Researcher: A tryptophan lies on a strand at the binding site, among other aromatic and basic side chains. The target is a DUF38 domain-containing protein from Caenorhabditis remanei, and the binder is a two-helix minibinder of 63 residues.

The target sequence is: MESKASKNQSKGTKPPSTESVVVLQQVPIKPLTKPLTYPSMVSVVEFISFGRRKQLYAKCPTIRKLEERLPYHLERMEIQTIGPGYIILRFENVSIGYFGSNNESDGKIAMWCSGKRVKRSTGLSLYEATEKFALYNLSRPGTTIKTLETKFTPKCILNCIPLTIENYVVDCNEWDEWIIRTTRPVKTLQTDFIIRHDTIKYAKHVTVTRPAHLPIRIHTDILSEWNCESITIERKLTHMEVLDYCRRVSKRTDRLIGSVFKSKLGGYSTELFEMLSRELNARKITLKIFGGGLLQFATIHINESTELVIS

The starting binder is: MTEEQKKALAKAKIAKLQKIYVKRVRDIYENAPDEDTEALIDEQFDKFYAERKQIRYDVIQLN

The predicted pose of the binder on its target:
């Protein structure tokens, strides 16, 4: 005899159809008709795609309590919104859209997988439905996301839970921050802007994809506070921008030794090395010339306690 | 313009854009054939994000 203290899913939601939609389910019907061992069943349920897992949940009541306890391992997740009126969450190939209405209790859910659409009315507001769904699927201990892409993250998701993410692609606005908290440093992070946020600061490898044609000053004060193993700036920097960054980093006592800063350079590297040597006692290193005789990447060591690779 | 003025201008332009695209997406959801709805809505999201990005860049460049 035993007690299963596992919580059932949230109340009040209808079971999904066979089309790989989100569902909270009710009635146990029967066990699987052909035996799978418990370890085989865990392997099937835990590691199949999100859509297949939801189909299995809908069709096989006897595994629902098991499924509810197992983490997800999402290959890809996307969050997209057009402000307060419409939100799309994508879990691999399953898209779940929520429409806002003048009557919050008549919120509609449209779900897509493999070209099939299911529409239903909920008793929940746009943000309540989105938050409930996100918590149900993402708050399971051990859940991981290999790649997360966000374009504006609704406040209801930002404050929900920290996520375990390997690769994070964020479309952020310099004036608005839409970055999810993470349970541990992400391996790679791509961002449009240089902003203060711990998720970026502690990411292992950060790429800033800010368009080079913009006349916006590089925020070297923020950039120098980051604690990344590598930073890549996908634009040409001036000598003064590089010098200011190096000067700020050289004053830190808590920086990562051997960290790498890469960028393109908008001037001659020899002039930069002369400036760094005079201002910071940086030792000269071997210049590497790539393509057509134009220097685009260089490695610079700035004193014994800081290594800088300018690419 | 000050940074605060640029931020307020960008937010106002984006809010106006949001209202337009929410209406377009709702019209598609209500009126399009089922088999076309997801692709048509995805197209509107792509256009919205491209126009929003352009607004940010245009406002950033103002004096």
């Amino acid at each position: 005899m035993e007690s299963k203290a596992s919580k059932n899913q949230s109340k009040g939601t209808k079971p999904p159809s066979t089309e790989s939609v989100v569902v909270l389910q009710q009635v146990p019907i029967k066990p699987l008709t052909k035996p799978l061992t418990y370890p085989s069943m865990v392997s099937v349920v835990e590691f199949i795609s999100f859509g297949r897992r939801k189909q299995l949940y809908a069709k096989c009541p006897t595994i629902r309590k098991l499924e509810e306890r197992l983490p997800y391992h999402l290959e890809r997740m996307e969050i997209q919104t057009i402000g307060p009126g419409y939100i799309i969450l994508r879990f691999e190939n399953v898209s779940i859209g929520y429409f806002g209405s003048n009557n919050e209790s008549d919120g509609k859910i449209a779900m897509w997988c493999s070209g099939k659409r299911v529409k239903r009315s909920t008793g929940l507001s746009l943000y309540e439905a989105t938050e409930k769904f996100a918590l149900y699927n993402l708050s399971r201990p051990g859940t991981t996301i290999k790649t997360l892409e966000t374009k504006f993250t609704p406040k209801c998701i930002l404050n929900c839970i920290p996520l375990t993410i390997e690769n994070y692609v964020v479309d952020c606005n310099e004036w608005d921050e839409w970055i999810i908290r993470t349970t541990r440093p992400v391996k790679t992070l791509q961002t449009d802007f240089i902003i203060r946020h711990d998720t970026i600061k502690y990411a292992k490898h950060v790429t800033v994809t800010r368009p080079a044609h913009l006349p916006i000053r590089i925020h070297t004060d923020i950039l120098s506070e980051w604690n990344c193993e590598s930073i890549t700036i996908e634009r040409k920097l001036t000598h003064m921008e590089v010098l200011d960054y190096c000067r700020r980093v050289s004053k830190r006592t808590d920086r990562l030794i051997g960290s790498v800063f890469k960028s393109k350079l908008g001037g001659y590297s020899t002039e930069l090395f002369e400036m760094l040597s005079r201002e910071l006692n940086a030792r000269k290193i071997t210049l590497k010339i790539f393509g057509g005789g134009l220097l685009q990447f260089a490695t610079i060591h700035i004193n014994e306690s800081t290594e800088l690779v300018i690419s | 313009m000050t940074e605060e003025q640029k931020k307020a201008l960008a937010k106002a332009k984006i809010a106006k854009l949001q209202k337009i695209y929410v209406k377009r997406v709702r019209d598609i959801y209500e009126n399009a054939p089922d088999e076309d709805t997801e692709a048509l809505i995805d197209e509107q999201f792509d256009k919205f994000y491209a126009e929003r990005k352009q607004i940010r860049y245009d406002v950033i460049q103002l004096n």

Modeller: All structures and binding outcomes here come from computation, not measurement.

Researcher: In the binder's second helix, Y49 rests against target Q80 and K151 and hydrogen-bonds to the backbone of T81 and K151. What does Y49F do?

Modeller: Predicted binding is about the same, so the start remains the working design. Phenylalanine loses the hydrogen bonds but still meets target Q80 and K151 and adds C172, suggesting that the hydroxyl contributes little overall.

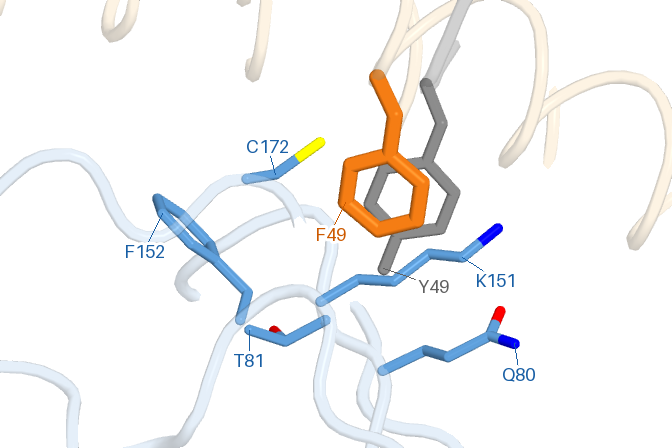
Binder edit Y49F near target Q80, T81, K151 and C172, with the old side chain gray, the new one orange and target residues blue. Each close-up shows one of several predicted models, with close polar atoms joined by dashes; only those that persist from model to model count as bonds in the text.

Researcher: Binder Y21, in the first helix, touches target I82, while D34, in the second, forms a salt bridge with target R117. How does Y21L/D34I fare?

Modeller: It ranks far lower and is dropped. The binder cannot be placed reliably, so its new contacts are unknown. Losing the charge pair or the aromatic ring could be responsible, but this variant cannot separate them.

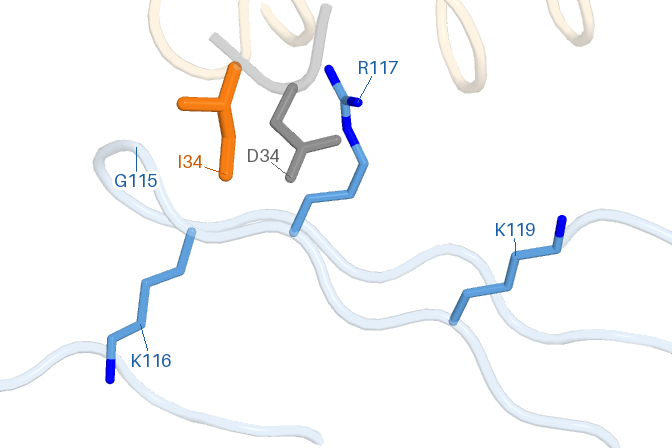
Binder edit D34I beside target G115, K116, R117 and K119.

Researcher: Binder E38, on the second helix, hydrogen-bonds to target S95 and lies against that tryptophan, W112. What about E38D?

Modeller: Predicted affinity falls, and glutamate stays. Aspartate touches and hydrogen-bonds to target W112 but no longer reaches S95, and some packing elsewhere disappears. The shorter side chain may hold its charge in a less suitable spot.

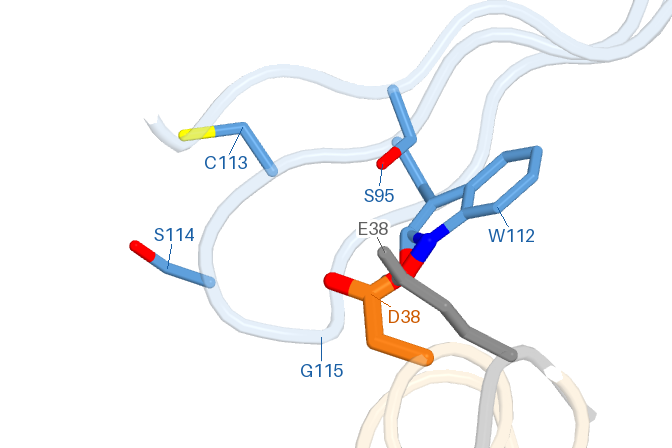
Binder edit E38D with target S95, W112 and G115.

Researcher: On the first helix, binder K11 pairs with target D176, and binder V25 touches target Y86. What happens with K11H/V25L?

Modeller: The ranking barely moves, so neither edit is kept. Histidine replaces the salt bridge with a hydrogen bond, and leucine adds contact with target I82 as binder V22 loses it. These exchanges may simply balance.

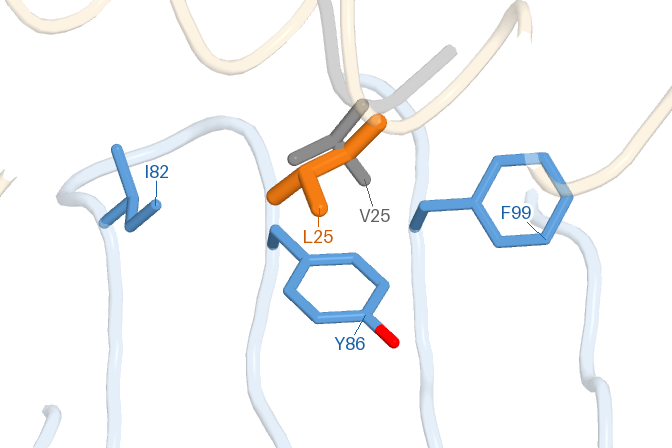
Binder edit V25L among target I82, Y86 and F99.

Researcher: Binder Y49 still has its contacts with target Q80, T81 and K151. What does Y49H give?

Modeller: Stronger predicted binding, and it becomes the working design. Histidine itself retains only the packing against target K151, but binder Q18 gains a hydrogen bond to the target's I82 backbone, and binder F48 meets target F152. Since phenylalanine made no difference, a smaller, polar ring may let the neighbours settle better.

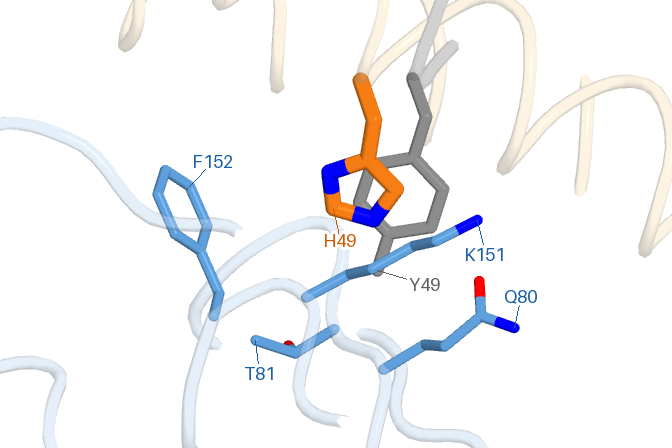
Binder edit Y49H next to target Q80, T81, K151 and F152.

Researcher: And E38N, at the binder glutamate that touches target S95 and W112?

Modeller: Predicted affinity holds steady, and E38 is retained. Asparagine stays against target W112 and trades the S95 hydrogen bond for one to the G115 backbone. So neither that S95 bond nor the charge seems essential, and a short neutral side chain appears better tolerated than a short acid.

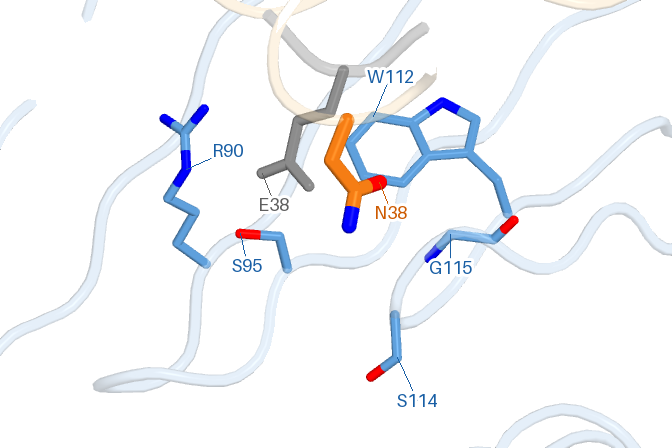
Binder edit E38N with target R90, S95, W112 and G115.

Researcher: Binder R26, on the first helix, only grazes target Y86, while F48, on the second, sits against target I82 and F152. How does R26F/F48M compare?

Modeller: Predicted binding is weaker, so both are set aside. The new phenylalanine reaches target F99, but methionine keeps only I82, and binder R52 loses contact with target N173. Removing the ring at 48 may cost more than adding one at 26 brings, though neither edit is isolated.

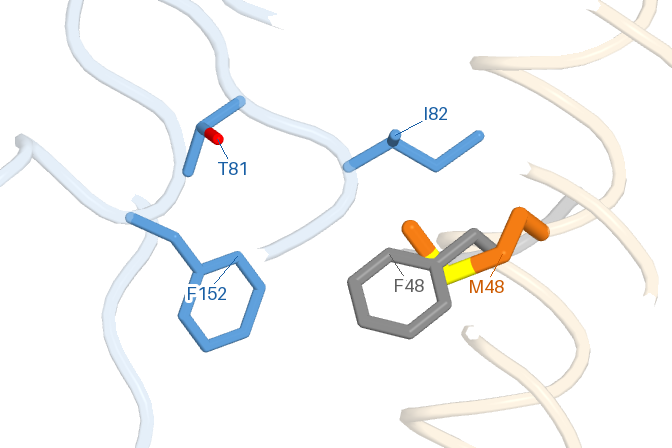
Binder edit F48M near target T81, I82 and F152.

Researcher: Midway along the second helix, binder F45 covers target Q80, T81, I82 and I88. What comes of F45I?

Modeller: It ranks level with the working design and is not adopted. Isoleucine gives up those contacts for target Y86, while binder R26 gains contact with target F99 and a hydrogen bond to the G100 backbone. Gains and losses plausibly cancel.

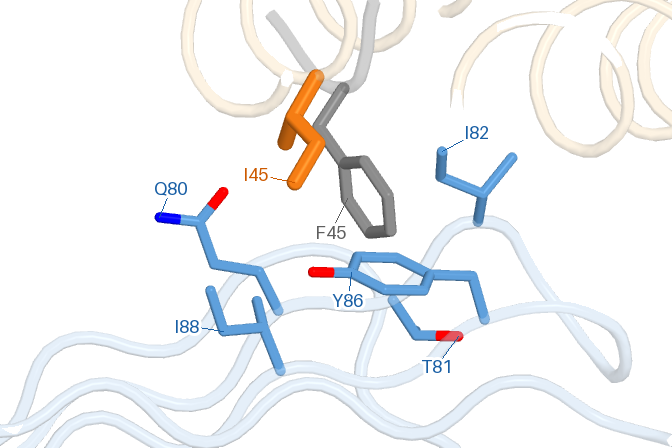
Binder edit F45I facing target Q80, T81, I82, Y86 and I88.

Researcher: What about F45M, replacing the same ring over the same patch?

Modeller: Predicted affinity rises, and M45 joins H49 in the working design. Methionine keeps target Q80, T81 and I82 and swaps I88 for Y86, while binder R26 gains the same contacts as with isoleucine. A flexible, unbranched chain probably permits that adjustment while still covering the patch that isoleucine leaves.

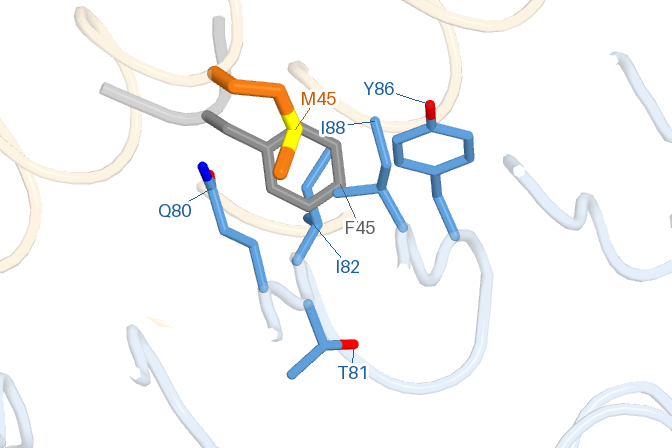
Binder edit F45M facing target Q80, T81, I82, Y86 and I88.

Researcher: Early in the second helix, binder T37 hydrogen-bonds to target R117. What is the effect of T37E?

Modeller: There is no real change in predicted binding, so threonine stays. Glutamate forms salt bridges with target R117 and K119 and engages W112, while binder Y29 rearranges its contacts. Exposed charge pairs may barely repay the cost of shedding water.

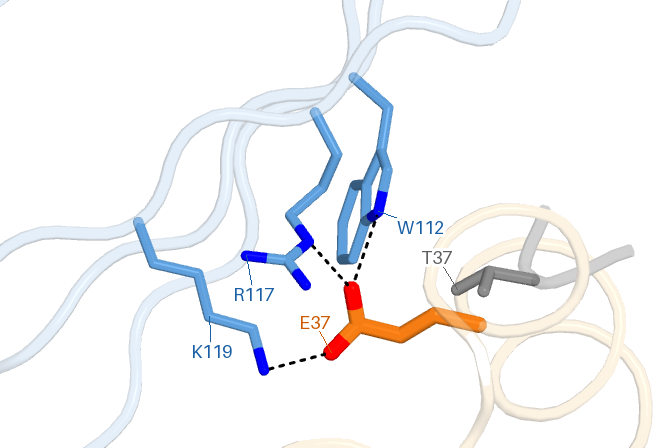
Binder edit T37E beside target W112, R117 and K119.

Researcher: Near the binder's C-terminus, Q61 just brushes target L214 and P215. Where does Q61S land?

Modeller: At about the same rank, and it is left out. Serine is equally peripheral to those residues, which suggests this position carries little of the interface.

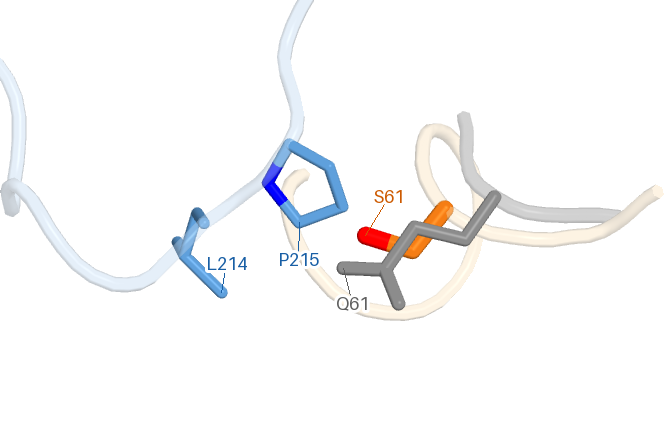
Binder edit Q61S near target L214 and P215.

Researcher: What if binder T37, with its hydrogen bond to target R117, takes the edit T37S?

Modeller: Predicted affinity is essentially unchanged, and the working design stands. Serine hydrogen-bonds to both target W112 and R117, but binder Y29 shifts its packing from those residues to target K108, and binder R26 loses target F99. It looks like an even trade.

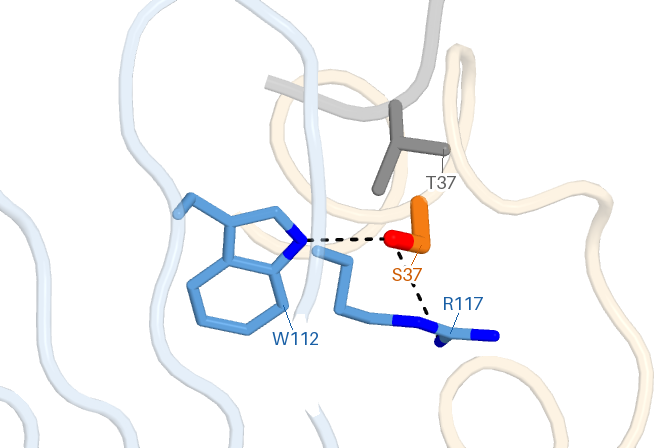
Binder edit T37S with target W112 and R117.

Researcher: In the working design, binder R26 touches target F99 and the G100 backbone, and binder T37 bonds to target R117. What does R26Y/T37S do?

Modeller: This variant ranks higher, and both edits are carried forward. Tyrosine lies against target F99, serine bonds to W112 and R117, and binder E30 gains a salt bridge with target K108. Because T37S alone was neutral, the gain probably depends on tyrosine, perhaps through aromatic packing, though it may need the serine too. Phenylalanine at 26 also reached F99, but F48M may have masked any benefit.

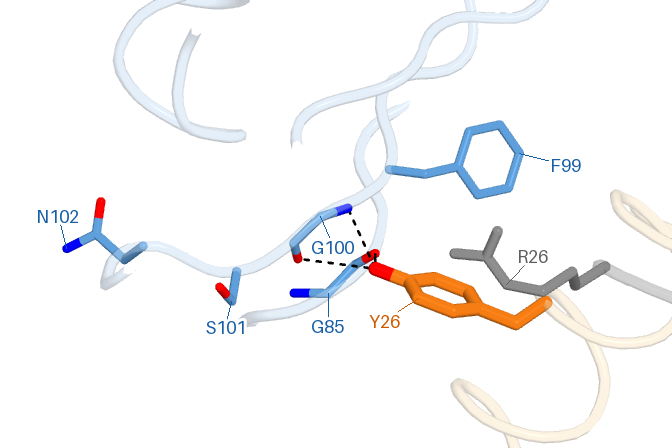
Binder edit R26Y near target G85, F99 and G100.

Researcher: Binder S37 now hydrogen-bonds to target W112 and R117. How does S37E compare?

Modeller: Predicted binding is much the same, so serine remains. Glutamate again engages target W112 and pairs with R117 and K119, but binder Y29 loses a backbone hydrogen bond to target R117, and binder I41 loses target F99. Those losses may offset the salt bridges.

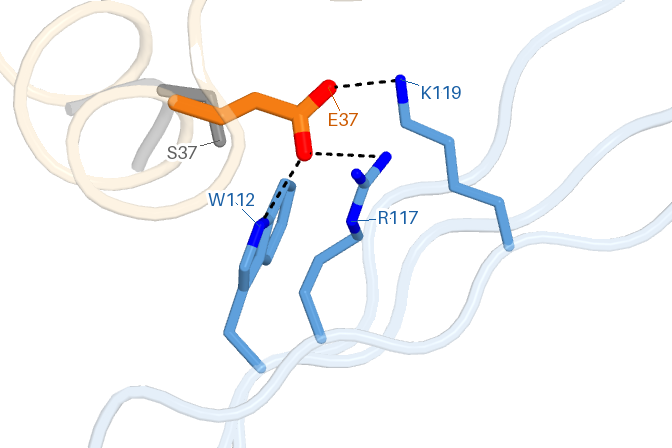
Binder edit S37E beside target W112, R117 and K119.

Researcher: Which design ranks highest overall?

Modeller: The one carrying R26Y/T37S/F45M/Y49H, which ranks far above the start and has a confidently predicted interface.

Its sequence is: MTEEQKKALAKAKIAKLQKIYVKRVYDIYENAPDEDSEALIDEQMDKFHAERKQIRYDVIQLN

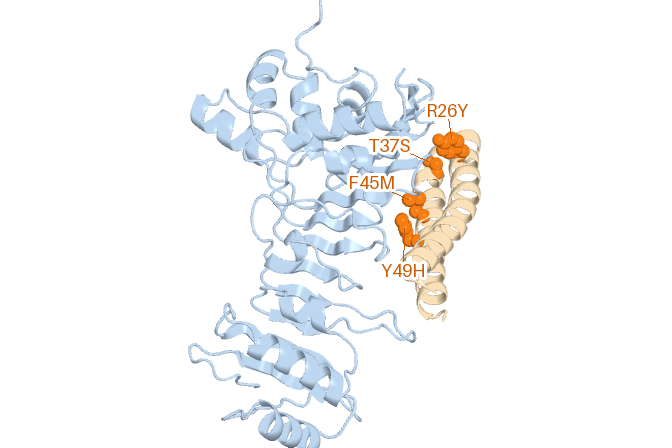
The whole final complex, with the target pale blue, the binder pale orange and the side chains of R26Y/T37S/F45M/Y49H as orange spheres.

Researcher: What does this target want from a binder?

Modeller: The predictions favor a nonpolar centre with polar edges. Binder V22, V25, I41, M45 and F48 cover target I82, Y86, F99, W112 and F152, while binder Y26 and Y29 set their rings against target F99. Around them, binder D34 pairs with target R117, binder E38 and D42 with target R90, and basic residues late in the second helix with target D171, E174 and D192. Many of those positions are never varied, so their roles rest on the modelled structure alone.

Among the variants, the predictions favor flexible methionine at binder position 45, a small polar ring at 49, and tyrosine at 26 alongside serine at 37. Position 38 accepts glutamate or asparagine, while extra salt bridges from 37 bring no computed gain. They disfavor aspartate at 38 and the pairs Y21L/D34I and R26F/F48M, so keeping Y21, D34 and F48 is the cautious choice.